Substitutions in a nanobody directed at the archaeal ribonuclease VapC

Target sequence: MTVPDRVVFDAEPLIAHADDEPGSAAVEEYLDAVAAGGARGYLSRVNRTEVRYAIARKYDRDTADEYLGWLTALGVESVDVEETWFEASEHVLAHNPALGDAFALATADRAGATLLVGGDDDYDAVESVPIERFRDGSA

Starting nanobody sequence: QVQLVESGGGLVQSGDSLRLSCTASGRILMYFNVGWYRQAPGKRRELVADITVLGKTNYADSVKGRFTISRDNTKDTVYLQMNSLKPEDTAVYYCNARKPLRPEGYWGKGTQVTVSS

Computed backbone of the complex, before any changes:
Amino acid sequence: MTVPDRVVFDAEPLIAHADDEPGSAAVEEYLDAVAAGGARGYLSRVNRTEVRYAIARKYDRDTADEYLGWLTALGVESVDVEETWFEASEHVLAHNPALGDAFALATADRAGATLLVGGDDDYDAVESVPIERFRDGSA
Amino acid sequence: QVQLVESGGGLVQSGDSLRLSCTASGRILMYFNVGWYRQAPGKRRELVADITVLGKTNYADSVKGRFTISRDNTKDTVYLQMNSLKPEDTAVYYCNARKPLRPEGYWGKGTQVTVSS
């Protein structure tokens, strides 16, 4: 699989990776590329929030913080709400995605990046952002 | 594949110090939680100390205050400084590297530490 030069991670791929779900190995290929300097990785602060509480609910706060700190150490860059809120609102108006998805899309627009998502059909109508899925949508 | 090499073991006397090293090839160990484990003959392998990617450390009660784990990411190496060694510290010491929240990790072949009275 060829990893794009720039990738934004939606929350679902990272949560699945953290929990070692089906498709985790595919997400790890993107993360390995970021660590090696072969790709630039991004994560919206909103999606980072979602990853944190999802992992903390299943494990604990320390585990969630360890995982997020690991993403930062690999070189995954956080993108703040201040940078993306307007474009996120435009995505909500155009496509009616969940709010976290809107910020993921806005982050991809800003970075000129491909958005890595789960098997969710919410992205089928989005034409402005290249989309890659880490798995076929089965849970 | 991650290959881990332990070094620094040997025969020492009670009260001596040793420093173990765990080195990976490829400058990748900085992305792993790393633990030192030990196994004496006829006993189960037990955790001695570990250090997370963020540098948080944890120690077995039996070594706390005597052993120190540290990492040098520029050398792709994790160290175990063992002070005030006792005969009961005699074991093969193994390095384990595991990405956060992964069920499997990589093991080195081990290095023997023998502490005579």

The site was a largely helical face of VapC, with nonpolar residues such as Trp70, Ala73 and Leu74 alongside the acidic Glu28, Asp32 and Glu66. All three nanobody CDR loops touched it. Residues are numbered sequentially along each chain, not by an antibody scheme. All structures and binding effects described here were computed, not observed.

(1) L54E+K99H+P103Q altered the starting design, the initial running best. Binder Leu54 had rested on target Gly69, Lys99 had contacted Trp70 and formed salt bridges with Glu28 and Asp32, and Pro103 had grazed Asp20. The variant's predicted hold was looser, and no reliable pose emerged. Trading positive charge for negative near an acidic surface may have contributed.

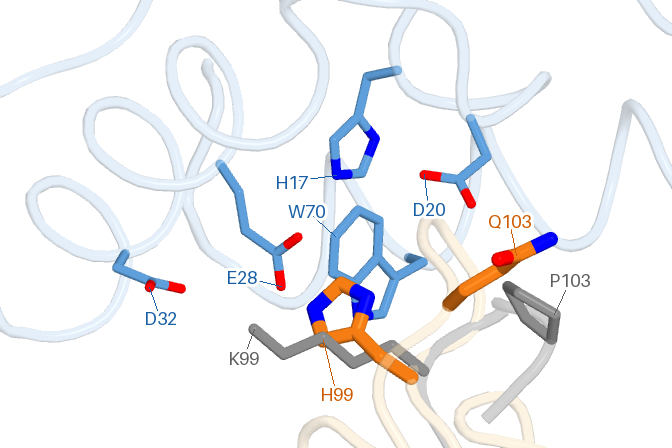
K99H and P103Q overlaid on the earlier pose near target Asp20, Glu28, Asp32 and Trp70, with old side chains gray, new ones orange and target residues blue. These views use one predicted model apiece and draw its polar contacts as dashes; the text goes by what most predictions agree on, which may be fewer bonds.

(2) N33L+P100Y+R102K replaced binder Asn33, hydrogen-bonded to target Glu66; Pro100, lying against Glu66 and Trp70; and Arg102, hydrogen-bonded to His17 and the backbone of His17 and Ala18. The computed verdict was detrimental, with the pose uncertain. Lysine keeps arginine's charge but offers fewer hydrogen-bond donors, one possible cost among several.

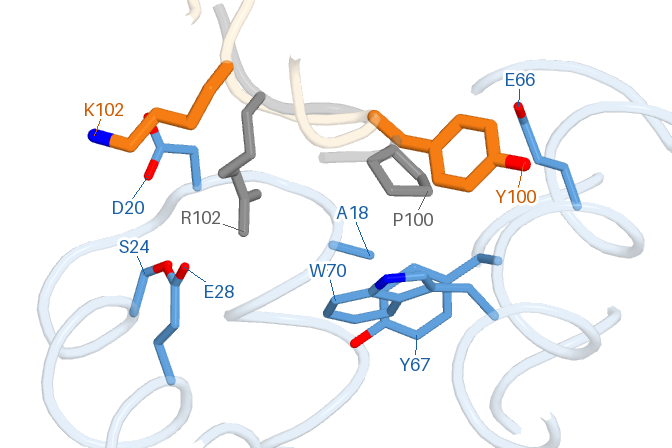
R102K and P100Y overlaid on the earlier pose near target Ala18, Glu66, Tyr67 and Trp70.

(3) T52I+R102H changed binder Thr52, which touched target Glu66, and Arg102, which bonded to His17 and Ala18. Grafting these onto the running best loosened its predicted grip and left no dependable pose. Isoleucine lacks a hydroxyl and histidine lacks arginine's reach, so either could have been responsible.

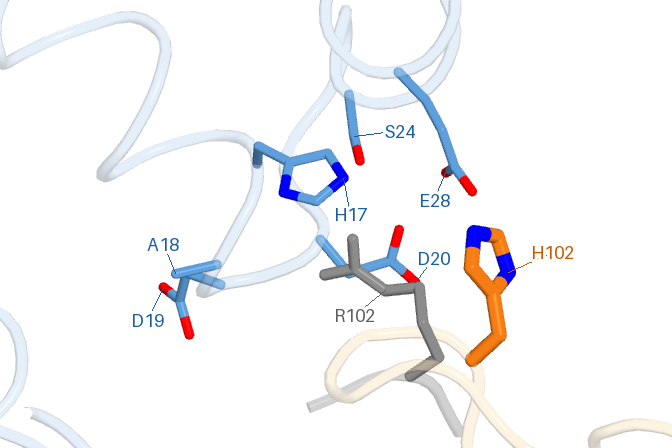
R102H overlaid on the earlier pose near target His17, Ala18 and Asp20.

(4) R98G removed a binder side chain that had no lasting target contact. The variant was predicted to bind less tightly than the running best and could not be placed with confidence. Contacts did not explain this; glycine may have made CDR3 too flexible.

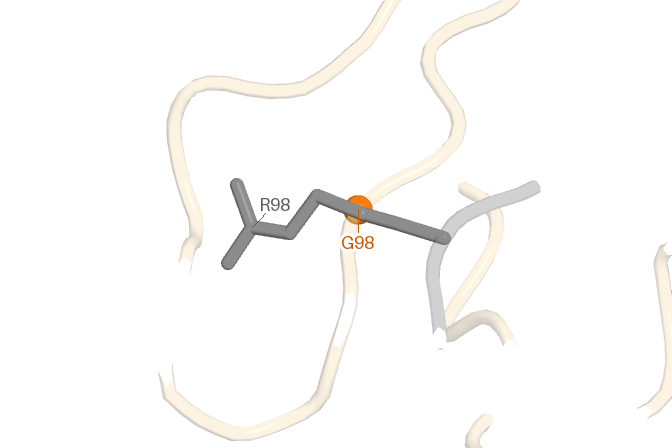
R98G, with no target residue close enough to be drawn.

(5) N33L+L101D changed binder Asn33, bonded to target Glu66, and Leu101, nestled among Ala18, Tyr59, Thr63 and Tyr67. The modelled hold was looser than the running best's, and the pose was unresolved. Burying a carboxylate among those residues would probably be costly, though its effect was not isolated.

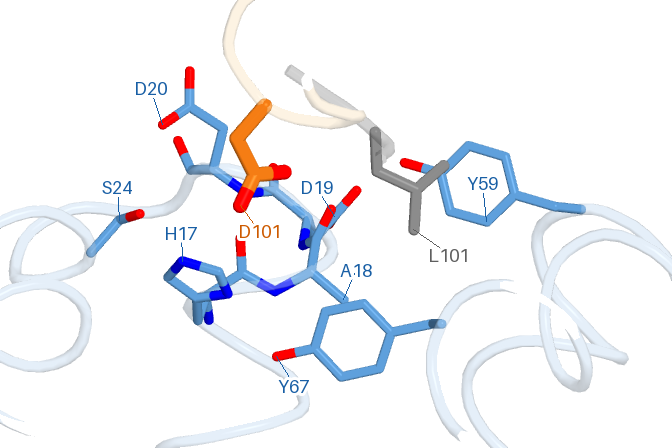
L101D overlaid on the earlier pose near target Ala18, Tyr59 and Tyr67.

(6) N33K+P100I replaced binder Asn33, which touched target Glu66, and Pro100, which touched Glu66 and Trp70. The pair was computed to be inconsequential and was not kept. Lys33 found no steady partner, while Ile100 retained proline's contacts and added Tyr67. The pose shifted, and binder Met30 took over a backbone hydrogen bond to target Trp70 from binder Tyr31, so gains and losses may have cancelled.

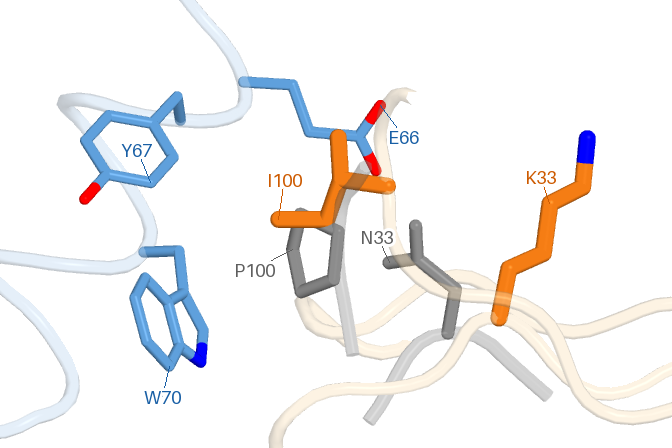
P100I and N33K beside target Glu66, Tyr67 and Trp70.

(7) L29A+N33S+T52S shortened binder Leu29, which had no steady contact, and Asn33 and Thr52, which both met target Glu66. Together they improved the predicted grip, and this design became the running best. Ala29 and Ser33 made no lasting contact, but Ser52 and the backbone of binder Val53 now hydrogen-bonded to Glu66. Smaller side chains may have let CDR2 approach that carboxylate more favorably.

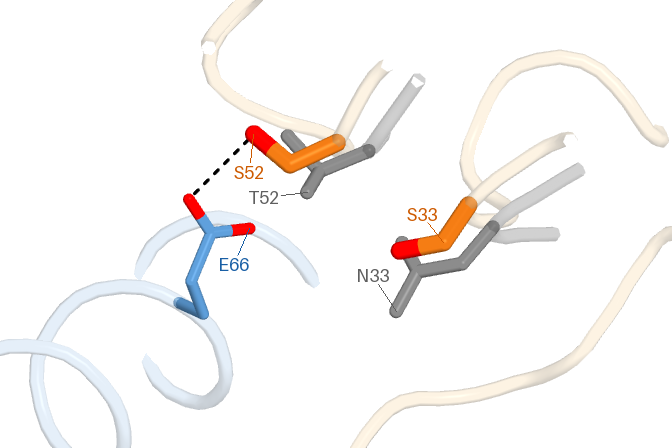
T52S and N33S beside target Glu66.

(8) F32P+S52T changed binder Phe32, which lacked a steady contact, and Ser52, bonded to target Glu66. The variant was predicted to bind more tightly and was carried forward. Thr52 lost contact, but Pro32 settled against target Trp70. Binder Arg27 reached target Ala36, binder Met30 reached target Leu31, and a backbone bond to Trp70 passed from binder Tyr31 to Ala29. Proline's rigid ring plausibly reshaped CDR1, although two residues had changed.

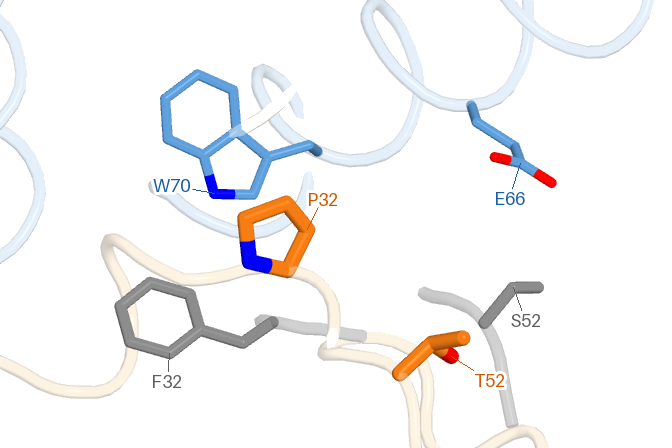
S52T and F32P beside target Glu66 and Trp70.

(9) A29L restored leucine where binder Ala29 had offered only a backbone hydrogen bond to target Trp70. The modelled hold was firmer, making this the running best. Leu29 kept that bond and covered target Ala73 and Leu74, while binder Thr52 and Leu54 engaged target Glu66. Leucine had made no steady contact at the start, so the rearranged CDR1 had apparently brought it within reach of this nonpolar patch.

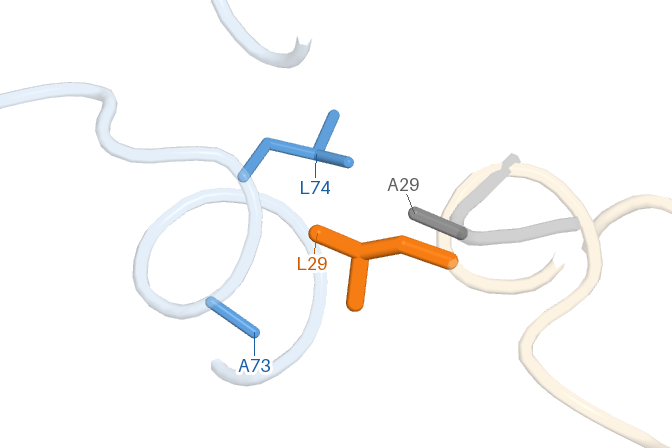
A29L beside target Ala73 and Leu74.

(10) L29V+K99A shortened binder Leu29, seated on target Ala73 and Leu74, and Lys99, salt-bridged to Glu28. The computed verdict was strongly detrimental. Val29 kept Leu74 and the backbone bond but missed Ala73, Ala99 held no steady contact, and binder Thr52 left target Glu66. Reduced nonpolar coverage and the lost charge pair probably both counted.

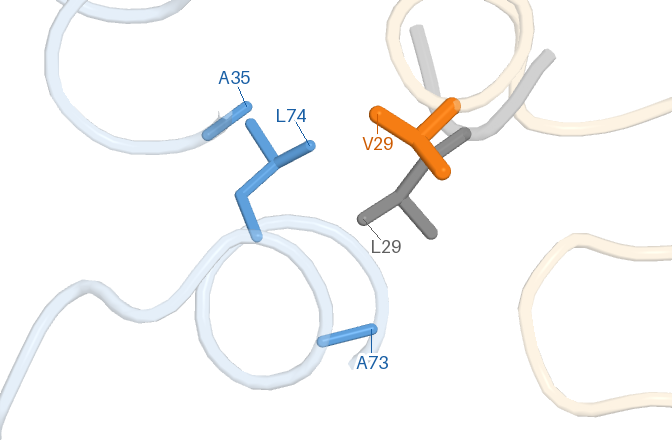
L29V beside target Ala35, Ala73 and Leu74.

(11) P100F enlarged binder Pro100, which now lay against target His17, Tyr67 and Trp70. Grafting it on left the predicted grip essentially unchanged, and proline was retained. Phe100 kept Tyr67 and exchanged His17 and Trp70 for Ala18, Thr63 and Glu66. The broad ring seemed to make up for the surface it gave away.

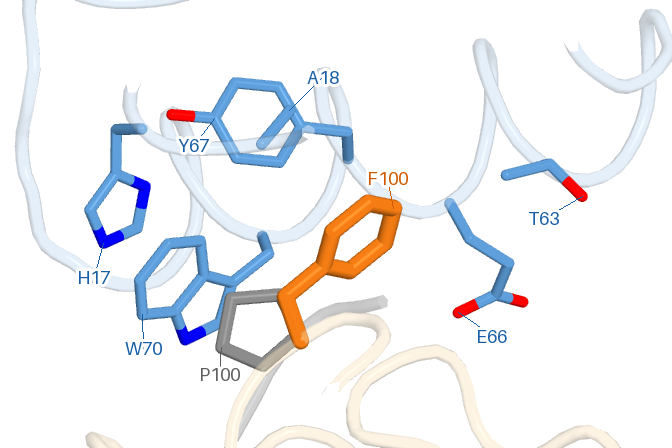
P100F among target His17, Ala18, Thr63, Glu66, Tyr67 and Trp70.

(12) L54V+P100S replaced binder Leu54, resting on target Glu66 and Gly69, and Pro100, resting on His17, Tyr67 and Trp70. The variant was predicted to bind far less tightly than the running best. Val54 only brushed Gly69, and Ser100 only brushed His17, Ala18 and Asp20. New polar contacts elsewhere, including a salt bridge from binder Lys56 to target Glu66, apparently could not replace the lost packing.

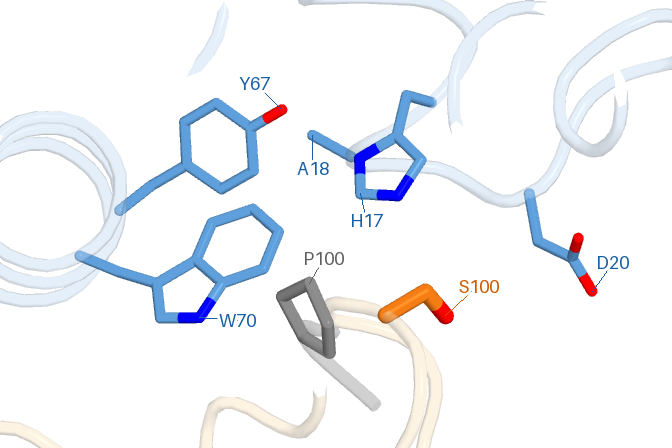
P100S near target His17, Ala18, Asp20, Tyr67 and Trp70.

(13) R102N replaced binder Arg102, which hydrogen-bonded to the backbone of target His17 and Ala18 and formed a salt bridge with Asp20. Against the running best, the expected hold was looser. Asn102 kept no steady contact, probably because a short, neutral amide could neither reach those backbone groups nor pair with the acid.

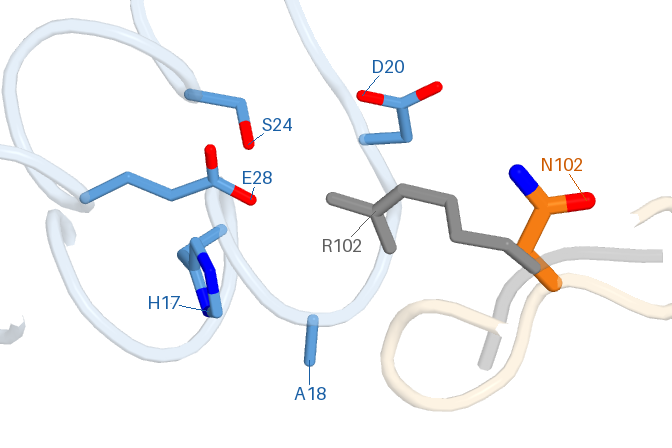
R102N near target His17, Ala18 and Asp20.

(14) P32F returned binder Pro32, which lay on target Trp70, to phenylalanine. This single substitution was computed to be strongly detrimental. Phe32 made no lasting contact, the pose moved, and binder Arg27 lost target Asp32, Ala35 and Ala36. This supported the inference that proline both contacted Trp70 and positioned the rest of CDR1.

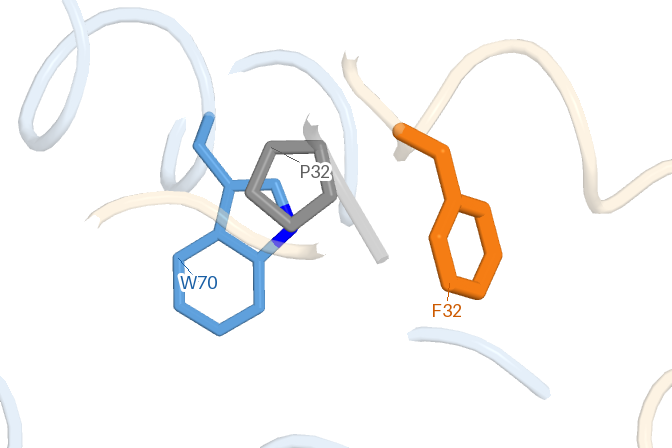
P32F beside target Trp70.

(15) P100L again changed binder Pro100, which touched target His17, Tyr67 and Trp70. It loosened the predicted grip of the running best. Leu100 contacted Glu66 and Tyr67. Like phenylalanine, it gave up His17 and Trp70, but it did not reach Ala18 or Thr63, which may explain the different outcomes.

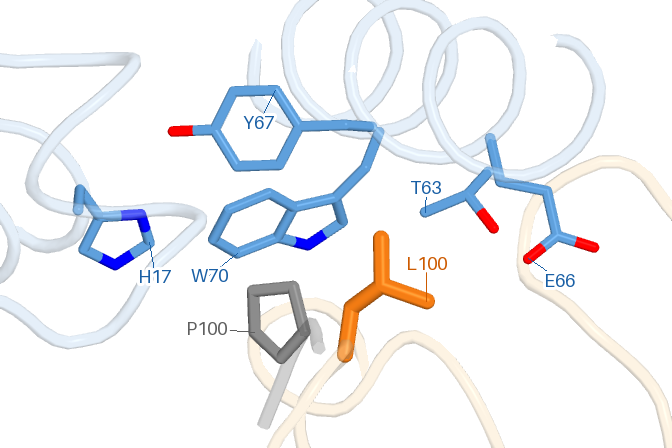
P100L among target His17, Thr63, Glu66, Tyr67 and Trp70.

(16) R27Y+L29Q+K99D replaced binder Arg27, paired with target Asp32 and lying on Ala35 and Ala36; Leu29, on Ala73 and Leu74; and Lys99, paired with Glu28. The variant was predicted to bind far less tightly and had no reliable pose. It removed both salt-bridging cations, introduced an acid near Glu28 and made a nonpolar anchor polar, any of which could have hurt.

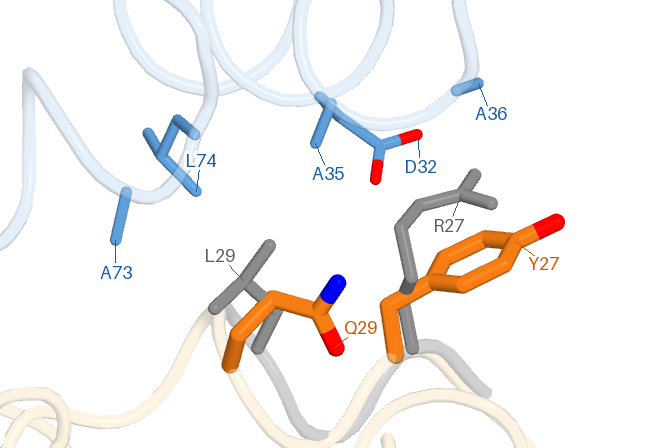
R27Y and L29Q overlaid on the earlier pose near target Asp32, Ala35, Ala36, Ala73 and Leu74.

(17) L101R changed binder Leu101, which sat against target Ala18 and Thr63. The modelled hold was much looser than the running best's. Arg101 lay against target Asp19 and Tyr59 without forming a salt bridge, and binder Thr52 lost target Glu66. A long, charged side chain apparently fitted poorly where compact leucine had sat.

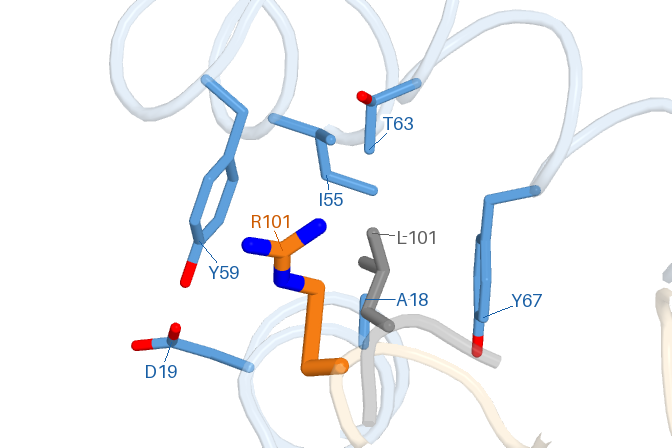
L101R near target Ala18, Asp19, Tyr59 and Thr63.

The best design overall was design 9. It was predicted to bind far better than the start, with a confidently modelled interface. Because positions 29 and 52 had reverted, it differed from the start only by F32P+N33S, and the contribution of Ser33 was never isolated.

Final nanobody sequence: QVQLVESGGGLVQSGDSLRLSCTASGRILMYPSVGWYRQAPGKRRELVADITVLGKTNYADSVKGRFTISRDNTKDTVYLQMNSLKPEDTAVYYCNARKPLRPEGYWGKGTQVTVSS

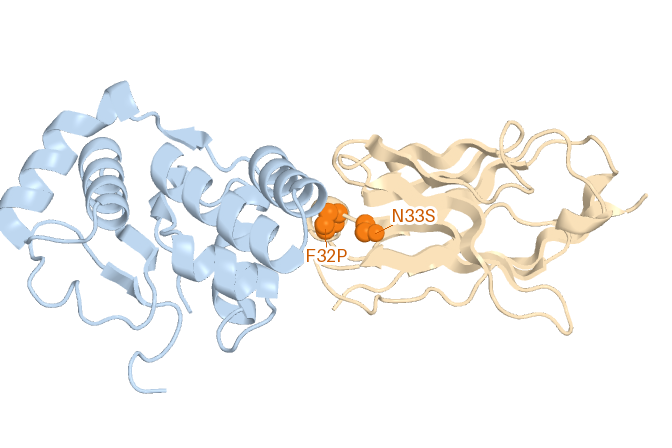
The final complex, with the target pale blue, the binder pale orange and side chains that differ from the start shown as orange spheres.

The predictions favored nonpolar coverage of target Trp70 and its neighbors. This came from proline at binder position 32, leucine at 29 reaching Ala73 and Leu74, and Met30 and Val53, with Leu54 over target Gly69. Position 100 suited proline or a broad phenylalanine ring, and 101 suited leucine. Around this core, the models favored long cations at target acids: binder Arg27 at Asp32, Lys99 at Glu28, and Arg102 at Asp20 and the nearby backbone. A small hydroxyl side chain at binder position 52 suited target Glu66.

The predictions argued against phenylalanine at binder position 32, leucine at 100, charge at 101, a short neutral residue at 102 and glycine at 98. Less directly, since these changes came in combination, they also disfavored removing the cations at 27 and 99 or shrinking the residues at 54 and 100.